# Mutating a minibinder against a Roadblock/LAMTOR2 domain

The surface this binder covered was a largely hydrophobic stretch of β-strands, bordered by loops that offered exposed backbone, a phenylalanine and an aspartate. It belonged to a Roadblock/LAMTOR2 domain-containing protein from Parapedobacter.

Target sequence: MKNQDDMKAFLENINELVFVVCEANGGAFTAIEGNLGLIAMGDSEESLHTAIREQVNTFFKGKFSGIVRVRTFTDTVLSITPRP

Starting minibinder, 93 residues: SDPVERRLLEALELILGGGGDPRQVIPVVFALIENRIDKNDVDLQEEYRRRKREVLRENAGRVRLTPEQKEKLRRIFRQSLRDVREARRRRRQ

Computed backbone of the complex, before any changes:
């Protein structure tokens, strides 16, 4: 985002940001928005969401309006055993 | 040096330093790559989906990434930054 016209055009056309979350051992979280390079960190879900809001508001100088999607990746393992 | 790309490389190191569970780390890395590719650039999207499948297969059944696999993810990620930059440049012309 190199000038005021670019920021203004971005704000008028973008109403959703996507942060991808990676959880570290010990429960720390890092959330990354890949198009703007915003990084937020927290040691809980609540503190992570607060950090995300702070990063968005700092970058857009409080002018962002829209949604922030916070994506996590999980898996569930189902064991299937042969029937007798 | 693109400040967005610099921040993304910093983020990658945070992700790779966080214990290294392939089932979380690999999808996260590729989600970051894919989110930066134009949704209409089907060839580039498919290239990185193929690379994701390859890395997932190489790490099937592992509980952590090896240093060699972390370095592979670094190389893939750095290449993705170049590929996206080149794709964006072509669209502006």
């Amino acid at each position: 985002m190199k000038n005021q016209d670019d920021m203004k055009a971005f704000l008028e056309n973008i109403n959703e940001l996507v942060f991808v979350v990676c959880e570290a051992n010990g429960g720390a979280f890092t959330a990354i928005e890949g198009n703007l390079g915003l990084i937020a960190m927290g040691d809980s879900e609540e503190s992570l969401h607060t950090a995300i809001r702070e990063q968005v508001n700092t970058f857009f100088k409080g002018k962002f309006s829209g949604i922030v999607r916070v994506r996590t990746f999980t898996d569930t393992v189902l064991s299937i055993t042969p029937r007798p | 040096s693109d400040p967005v790309e610099r921040r993304l490389l910093e983020a990658l190191e945070l992700i790779l330093g966080g214990g290294g569970d392939p089932r979380q780390v690999i999808p996260v890395v590729f989600a970051l790559i894919e989110n930066r590719i134009d949704k209409n650039d089907v060839d580039l999207q498919e290239e990185y989906r193929r690379r994701k499948r390859e890395v997932l297969r190489e790490n099937a059944g592992r509980v952590r990434l090896t240093p060699e696999q972390k370095e592979k993810l670094r190389r893939i990620f750095r290449q993705s930054l170049r590929d996206v930059r080149e794709a964006r440049r072509r669209r502006r012309q």

Two binder helices formed the starting interface. Helix 1 lay over target Ile32, Ile39 and the loop from Gly34 to Leu36, while helix 2 covered target Val20, Cys22 and Phe73.

A script chose the mutations, making each on the best design so far, called the current lead. All structures and outcomes here were computed, with nothing measured in a lab.

## Arg36→Asn

Binder Arg36, on helix 2, rested against target Gly34 and hydrogen-bonded to its backbone. With asparagine there, the binder was predicted to be a weaker hit than the starting design, which stayed the lead. The mutant could not be placed reliably on the target. Asparagine may have been too short to reach that backbone.

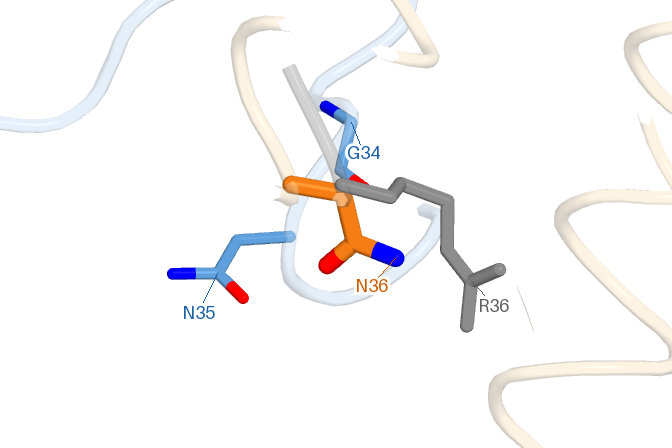
Arg36→Asn beside target Gly34 and Asn35, with the old side chain gray, the new one orange and target residues blue. These views use one predicted model apiece and draw its polar contacts as dashes; the description keeps to bonds found in a majority of the models.

## Arg7→His

On helix 1, binder Arg7 hydrogen-bonded to the backbone of target Leu36 and Gly37 and leaned on Gly37. Calculations indicated that histidine strongly disfavored complex formation, and it was dropped. No dependable binding arrangement emerged, but a compact ring probably could not replace arginine's reach and multiple hydrogen-bond donors.

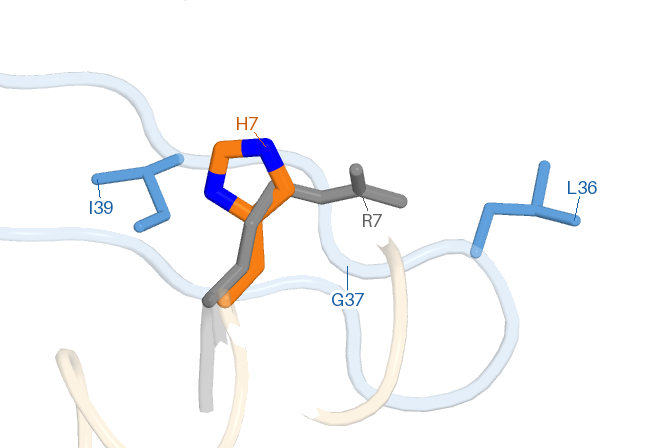
Arg7→His with target Leu36, Gly37 and Ile39.

## Leu14→Val

Binder Leu14, on helix 1, touched target Met41. Set against the current lead, the valine mutant had far inferior predicted binding and was discarded. Its position on the target was uncertain. Valine is shorter and less comfortable in helices, and either trait could have mattered.

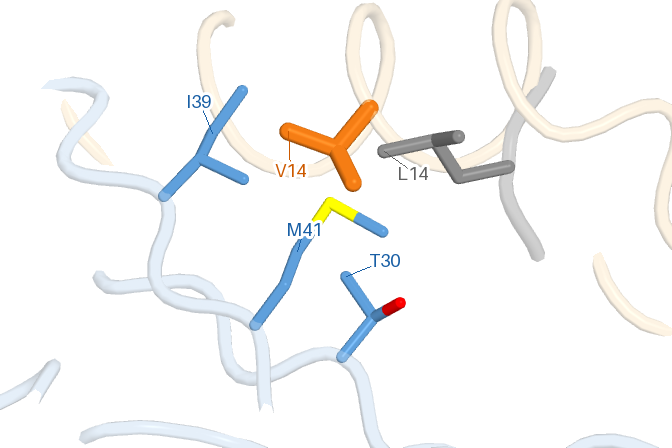
Leu14→Val, overlaid on the earlier design's pose, with target Thr30, Ile39 and Met41.

## Asn35→Gln

The binder's Asn35, on helix 2, only grazed the target's Val18, Val20, Asn35 and Arg71. With glutamine in place, the modelled binder appeared to outbind the current lead by a wide margin, and it became the new lead. Gln35 settled against target Gly34 and hydrogen-bonded to its backbone. One extra methylene probably brought the amide within reach.

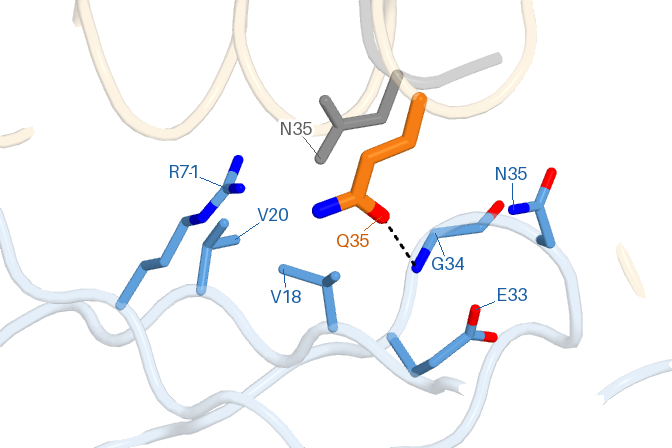
Binder Asn35→Gln among target Val18, Val20, Glu33, Gly34, Asn35 and Arg71.

## Leu32→His

Binder Leu32, on helix 2, sat against target Val20 and Ile32. According to the model, histidine likely diminished binding sharply, so leucine stayed. The predicted complex was too uncertain to interpret, though a polar ring would plausibly suit those two hydrocarbon side chains poorly.

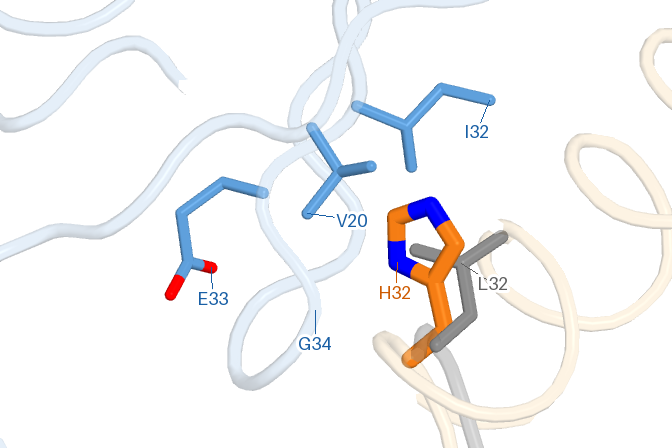
Binder Leu32→His with target Val20, Ile32, Glu33 and Gly34.

## Pro27→Leu

Binder Pro27, on helix 2, contacted target Phe73. In the prediction, the leucine mutant looked like a far better binder than the current lead, and the mutation was carried forward alongside Gln35.

Leu27 met the same ring. Nearby, binder Asp21 now lay close to target Asp75, and binder Arg23 stopped packing against that aspartate. These shifts did not obviously explain the gain. Leucine may have covered the ring better, or steadied the helix by supplying the backbone NH that proline lacks.

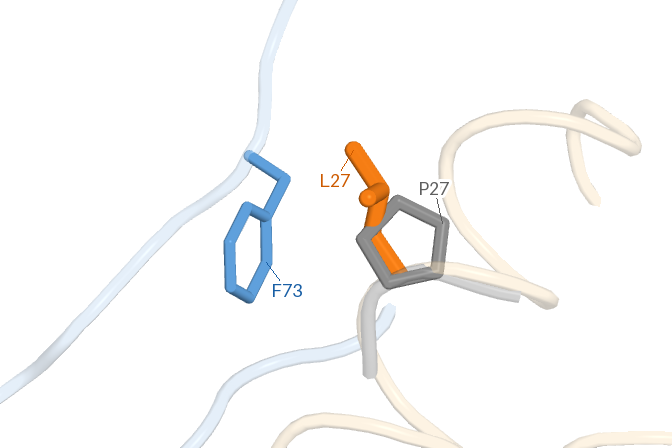
Pro27→Leu beside target Phe73.

## Ala31→Asp

Binder Ala31, on helix 2, nestled against target Val20 and Phe73. The aspartate mutant was predicted to be a comparable hit to the current lead and was not adopted. Asp31 kept both contacts and added a salt bridge with target Arg71, but binder Gln35 lost hydrogen bonds it had by then formed to target Glu33 and the Val18 backbone. Gain and loss may have cancelled.

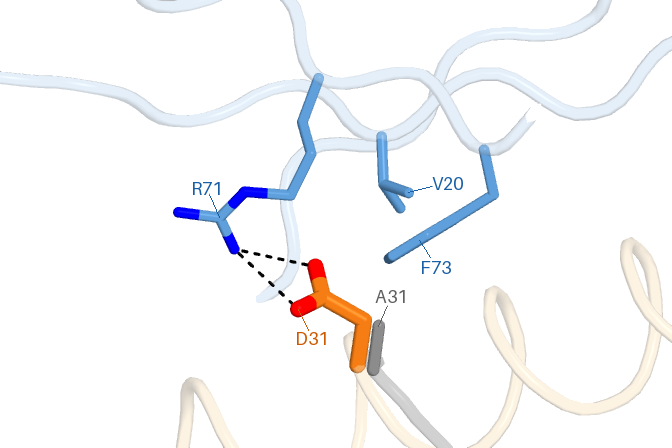
Ala31→Asp with target Val20, Arg71 and Phe73.

## Asp21→Arg

Asp21, in a binder loop, sat near another negative charge, target Asp75. Calculations indicated that arginine was about neutral toward complex formation, so the lead was unchanged. Arg21 merely brushed target Asp75 and Val77. Perhaps water already screened the repulsion, leaving little to relieve.

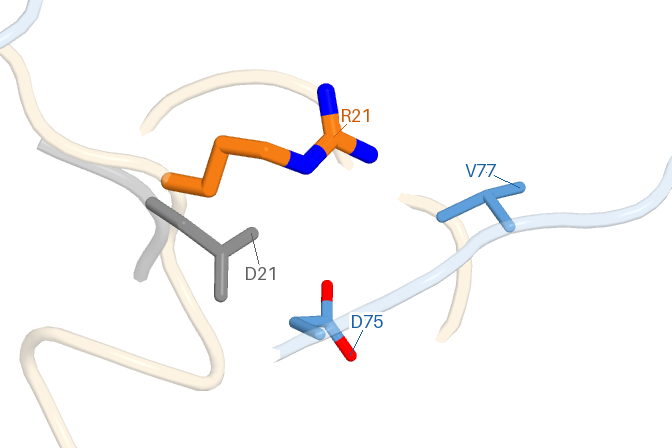
Asp21→Arg near target Asp75 and Val77.

## Arg64→Glu

Binder Arg64, also in a loop, made only glancing contact with target Asn25. The glutamate mutant's computed binding was practically indistinguishable from the current lead's, and arginine stayed. Glu64 had no lasting target contact, suggesting a position too peripheral for its charge to matter much.

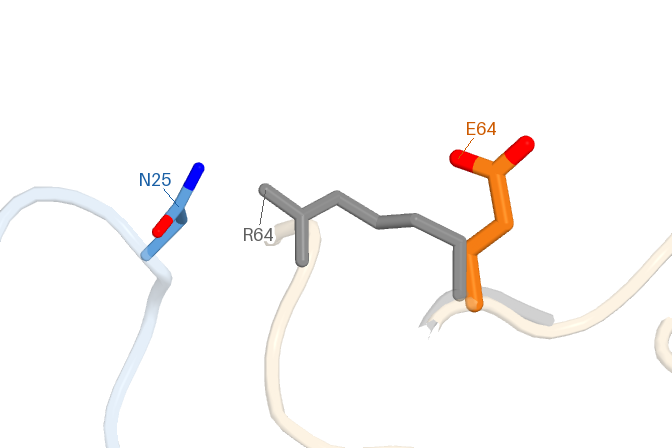
Arg64→Glu near target Asn25.

## Arg36→Ser

In the current lead, binder Arg36 still lay on target Gly34 and bonded to its backbone. With serine in place, the modelled binder appeared to underperform badly and was set aside. Ser36 hardly reached target Gly34 and Asn35, although binder Leu14 gained contact with target Ile39 and the binder's Gly19 backbone bonded to target Asn25. As with asparagine, a short polar side chain apparently could not span the gap.

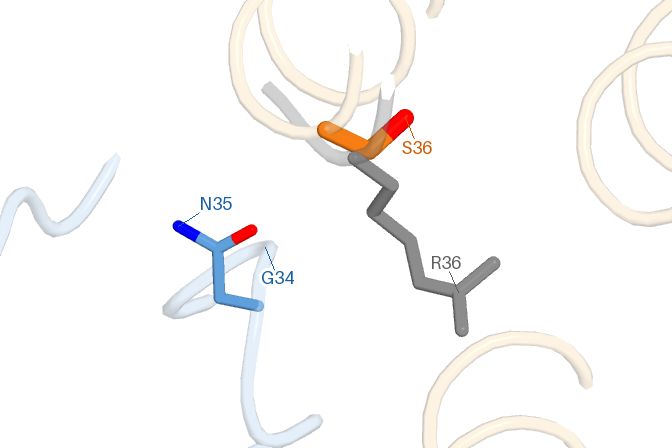
Arg36→Ser beside target Gly34 and Asn35.

## Gln24→Phe

Binder Gln24, on helix 2, touched target Cys22, Glu23 and Phe73 and hydrogen-bonded to the Glu23 backbone. From what the model said, phenylalanine likely weakened binding greatly, so it was not kept. The ring lay against target Phe73, Thr74 and Asp75 instead. That packing probably could not repay the lost hydrogen bond and Cys22 contact.

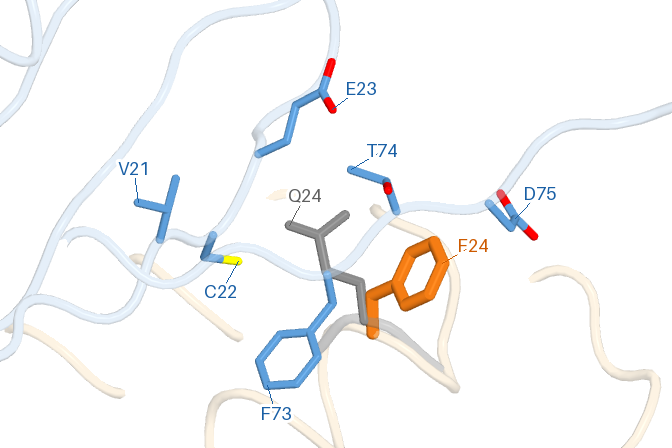
Gln24→Phe with target Cys22, Glu23, Phe73, Thr74 and Asp75.

## Arg92→Glu

Binder Arg92, on helix 4, skimmed target Lys2, Asn3 and Asp6. The glutamate mutant looked neither better nor worse in the prediction, and the current lead stood. Glu92 found no consistent partner, so those light contacts had probably contributed little.

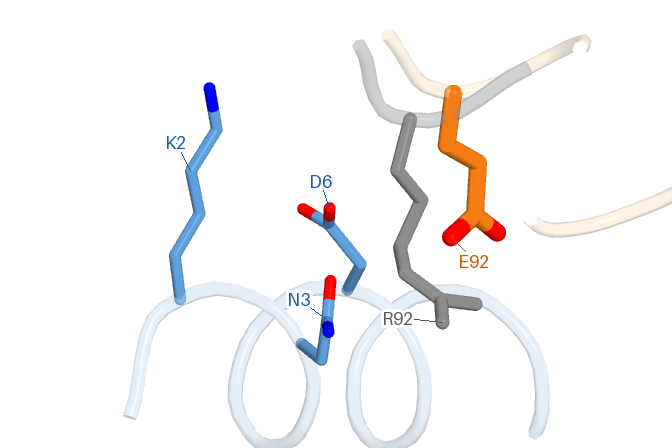
Arg92→Glu near target Lys2, Asn3 and Asp6.

## Gln24→Arg

This mutation put a positive charge in place of binder Gln24, which bonded to the backbone of target Glu23. The result was a weaker predicted hit than the current lead, and glutamine remained. Arg24 formed a salt bridge with target Glu23 and touched Phe73, but lacked the backbone bond and Cys22 contact. The charge pair seemed only partial compensation.

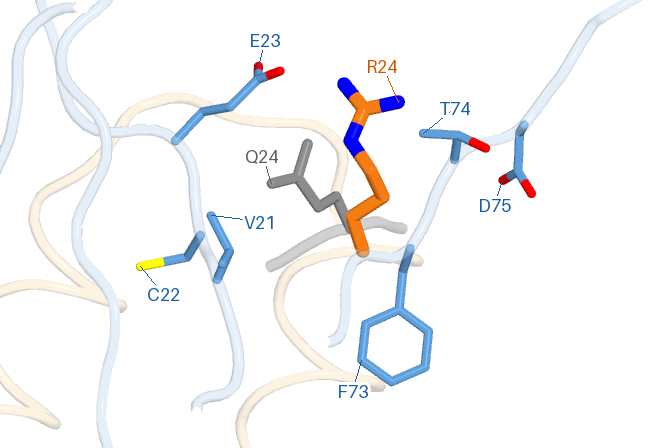
Gln24→Arg with target Cys22, Glu23 and Phe73.

## Ala11→Ile

Binder Ala11, on helix 1, fitted against target Ile32 and Ile39. Calculations indicated that isoleucine disfavored complex formation, so alanine was retained. Ile11 touched the same pair, while binder Leu8 lost contact with target Gly37. The extra bulk may have propped the helix away from the surface.

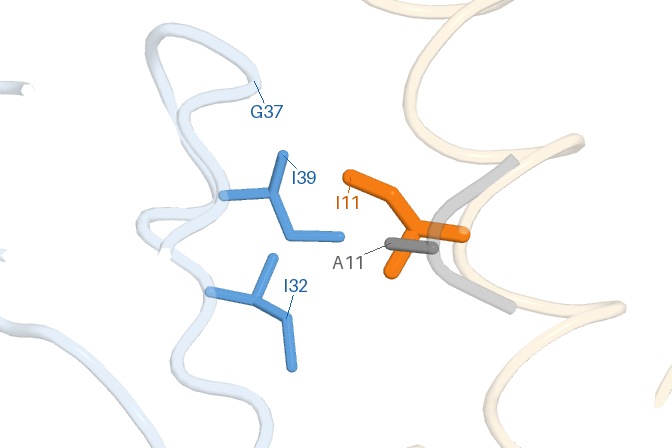
Ala11→Ile with target Ile32, Gly37 and Ile39.

## Arg88→Tyr

Binder Arg88, on helix 4, scarcely met target Asn35. Set against the current lead, the tyrosine mutant showed about the same predicted binding and was not taken forward. Tyr88 did lie against target Asp6 and hydrogen-bond to it, but a new contact outside the main patch apparently added little.

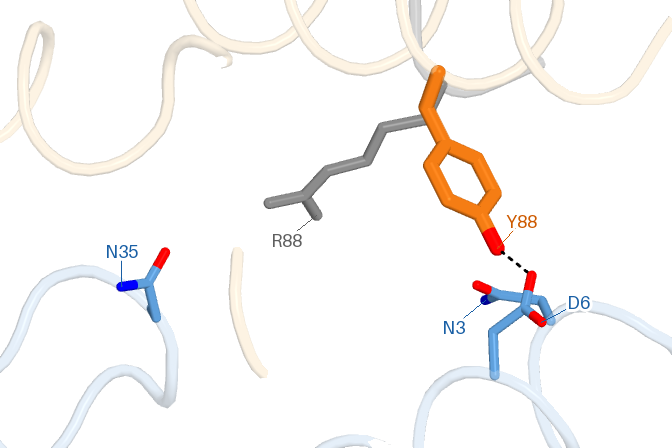
Arg88→Tyr near target Asn3, Asp6 and Asn35.

## Gln24→Glu

Glutamate kept the shape of binder Gln24, the hydrogen-bond partner of target Glu23's backbone, but swapped its amide for a carboxylate. The modelled binder appeared to fall far short of the current lead and was dropped.

Glu24 retained only the contact with target Phe73, and a backbone-to-backbone bond between binder Gly18 and target Asn25 disappeared. Charged glutamate cannot donate a hydrogen bond from its side chain, and target Glu23 may also have repelled it. Like phenylalanine and arginine, it lost the Glu23 backbone bond, suggesting a shared cause.

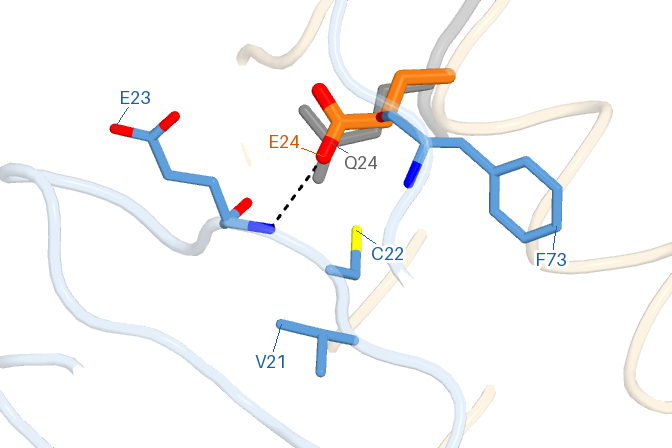
Gln24→Glu with target Val21, Cys22, Glu23 and Phe73.

## Arg7→Phe

Here an aromatic ring replaced binder Arg7, which bonded to the backbone of target Leu36 and Gly37. By the model's account, this likely reduced binding severely, and arginine stayed.

Phe7 lay on target Ile32, Gly37 and Ile39 without those bonds. Binder Leu8 lost contact with target Gly37, as did binder Ala11 with target Ile39. Binder Gly18 traded its bond to target Asn25's backbone for another to that residue, and the binder's Gln35 backbone bonded to target Asn35. Together with histidine, this suggested that rings could not substitute for arginine's hold on the backbone.

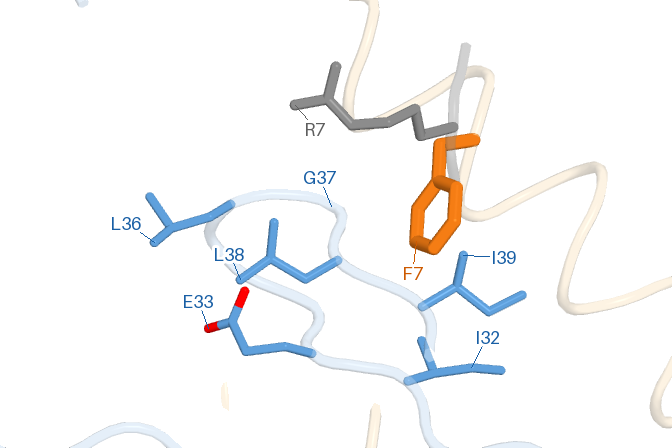
Arg7→Phe with target Ile32, Leu36, Gly37 and Ile39.

## Val28→Ala

Binder Val28, on helix 2, sat among target Val20, Cys22 and Phe73. The alanine mutant looked like a far worse binder in the prediction and was rejected. Ala28 reached only Cys22, and hydrogen bonds from binder Gly18 to target Asn25 and from binder Gln24 to target Glu23 vanished. Underfilling this central spot probably loosened its surroundings.

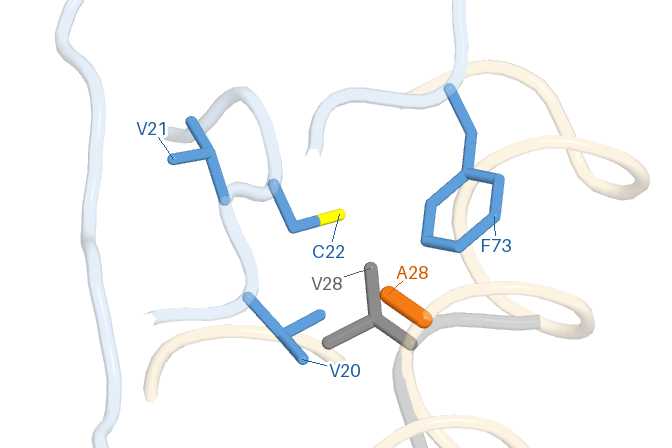
Val28→Ala with target Val20, Val21, Cys22 and Phe73.

## Arg92→Gln

Glutamine removed the charge of binder Arg92, which lightly touched target Lys2, Asn3 and Asp6. The mutant was a comparable predicted hit to the current lead, which was kept. Like glutamate, Gln92 made no persistent contact, again suggesting a marginal position.

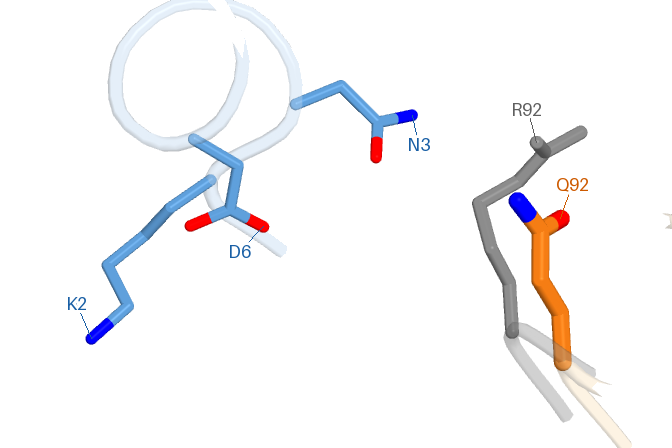
Arg92→Gln near target Lys2, Asn3 and Asp6.

## The resulting design

The best design carried Asn35→Gln and Pro27→Leu. It was predicted to bind far better than the start, with a confidently modelled interface.

Final sequence: SDPVERRLLEALELILGGGGDPRQVILVVFALIEQRIDKNDVDLQEEYRRRKREVLRENAGRVRLTPEQKEKLRRIFRQSLRDVREARRRRRQ

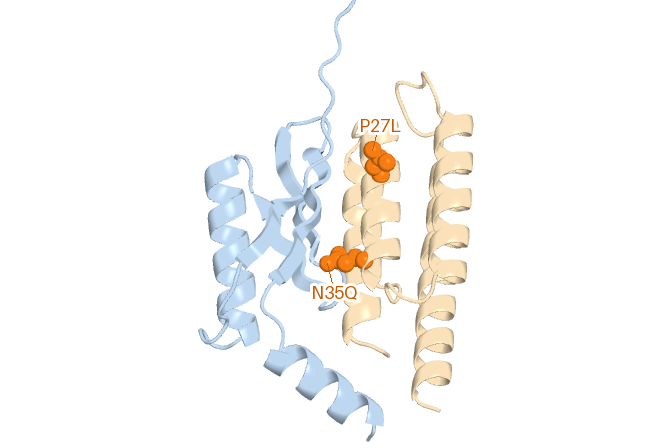
The whole final complex, with the target pale blue, the binder pale orange and the changed side chains, Leu27 and Gln35, as orange spheres.

## What this target wants from a binder

The predictions favored a closely fitted hydrophobic center, with binder Leu27, Val28 and Leu32 covering target Val20, Cys22, Ile32 and Phe73. On helix 1 they preferred small alanine to isoleucine at position 11, and leucine to valine at 14, although Leu14 was not among the final contacts.

Around that center, they favored polar side chains long enough to hydrogen-bond to the target's backbone: binder Arg7 to target Leu36 and Gly37, binder Gln24 to target Glu23, and binder Gln35 and Arg36 to target Gly34. Gln35 also reached target Glu33 and the Val18 backbone.

The mutations tried at binder positions 21, 31, 64, 88 and 92 made little predicted difference, even when they added a salt bridge or hydrogen bond. The predictions argued against shrinking Val28, putting a polar ring at 32, shortening Arg36, or trading the backbone bonds of Arg7 and Gln24 for aromatic packing or a new charge.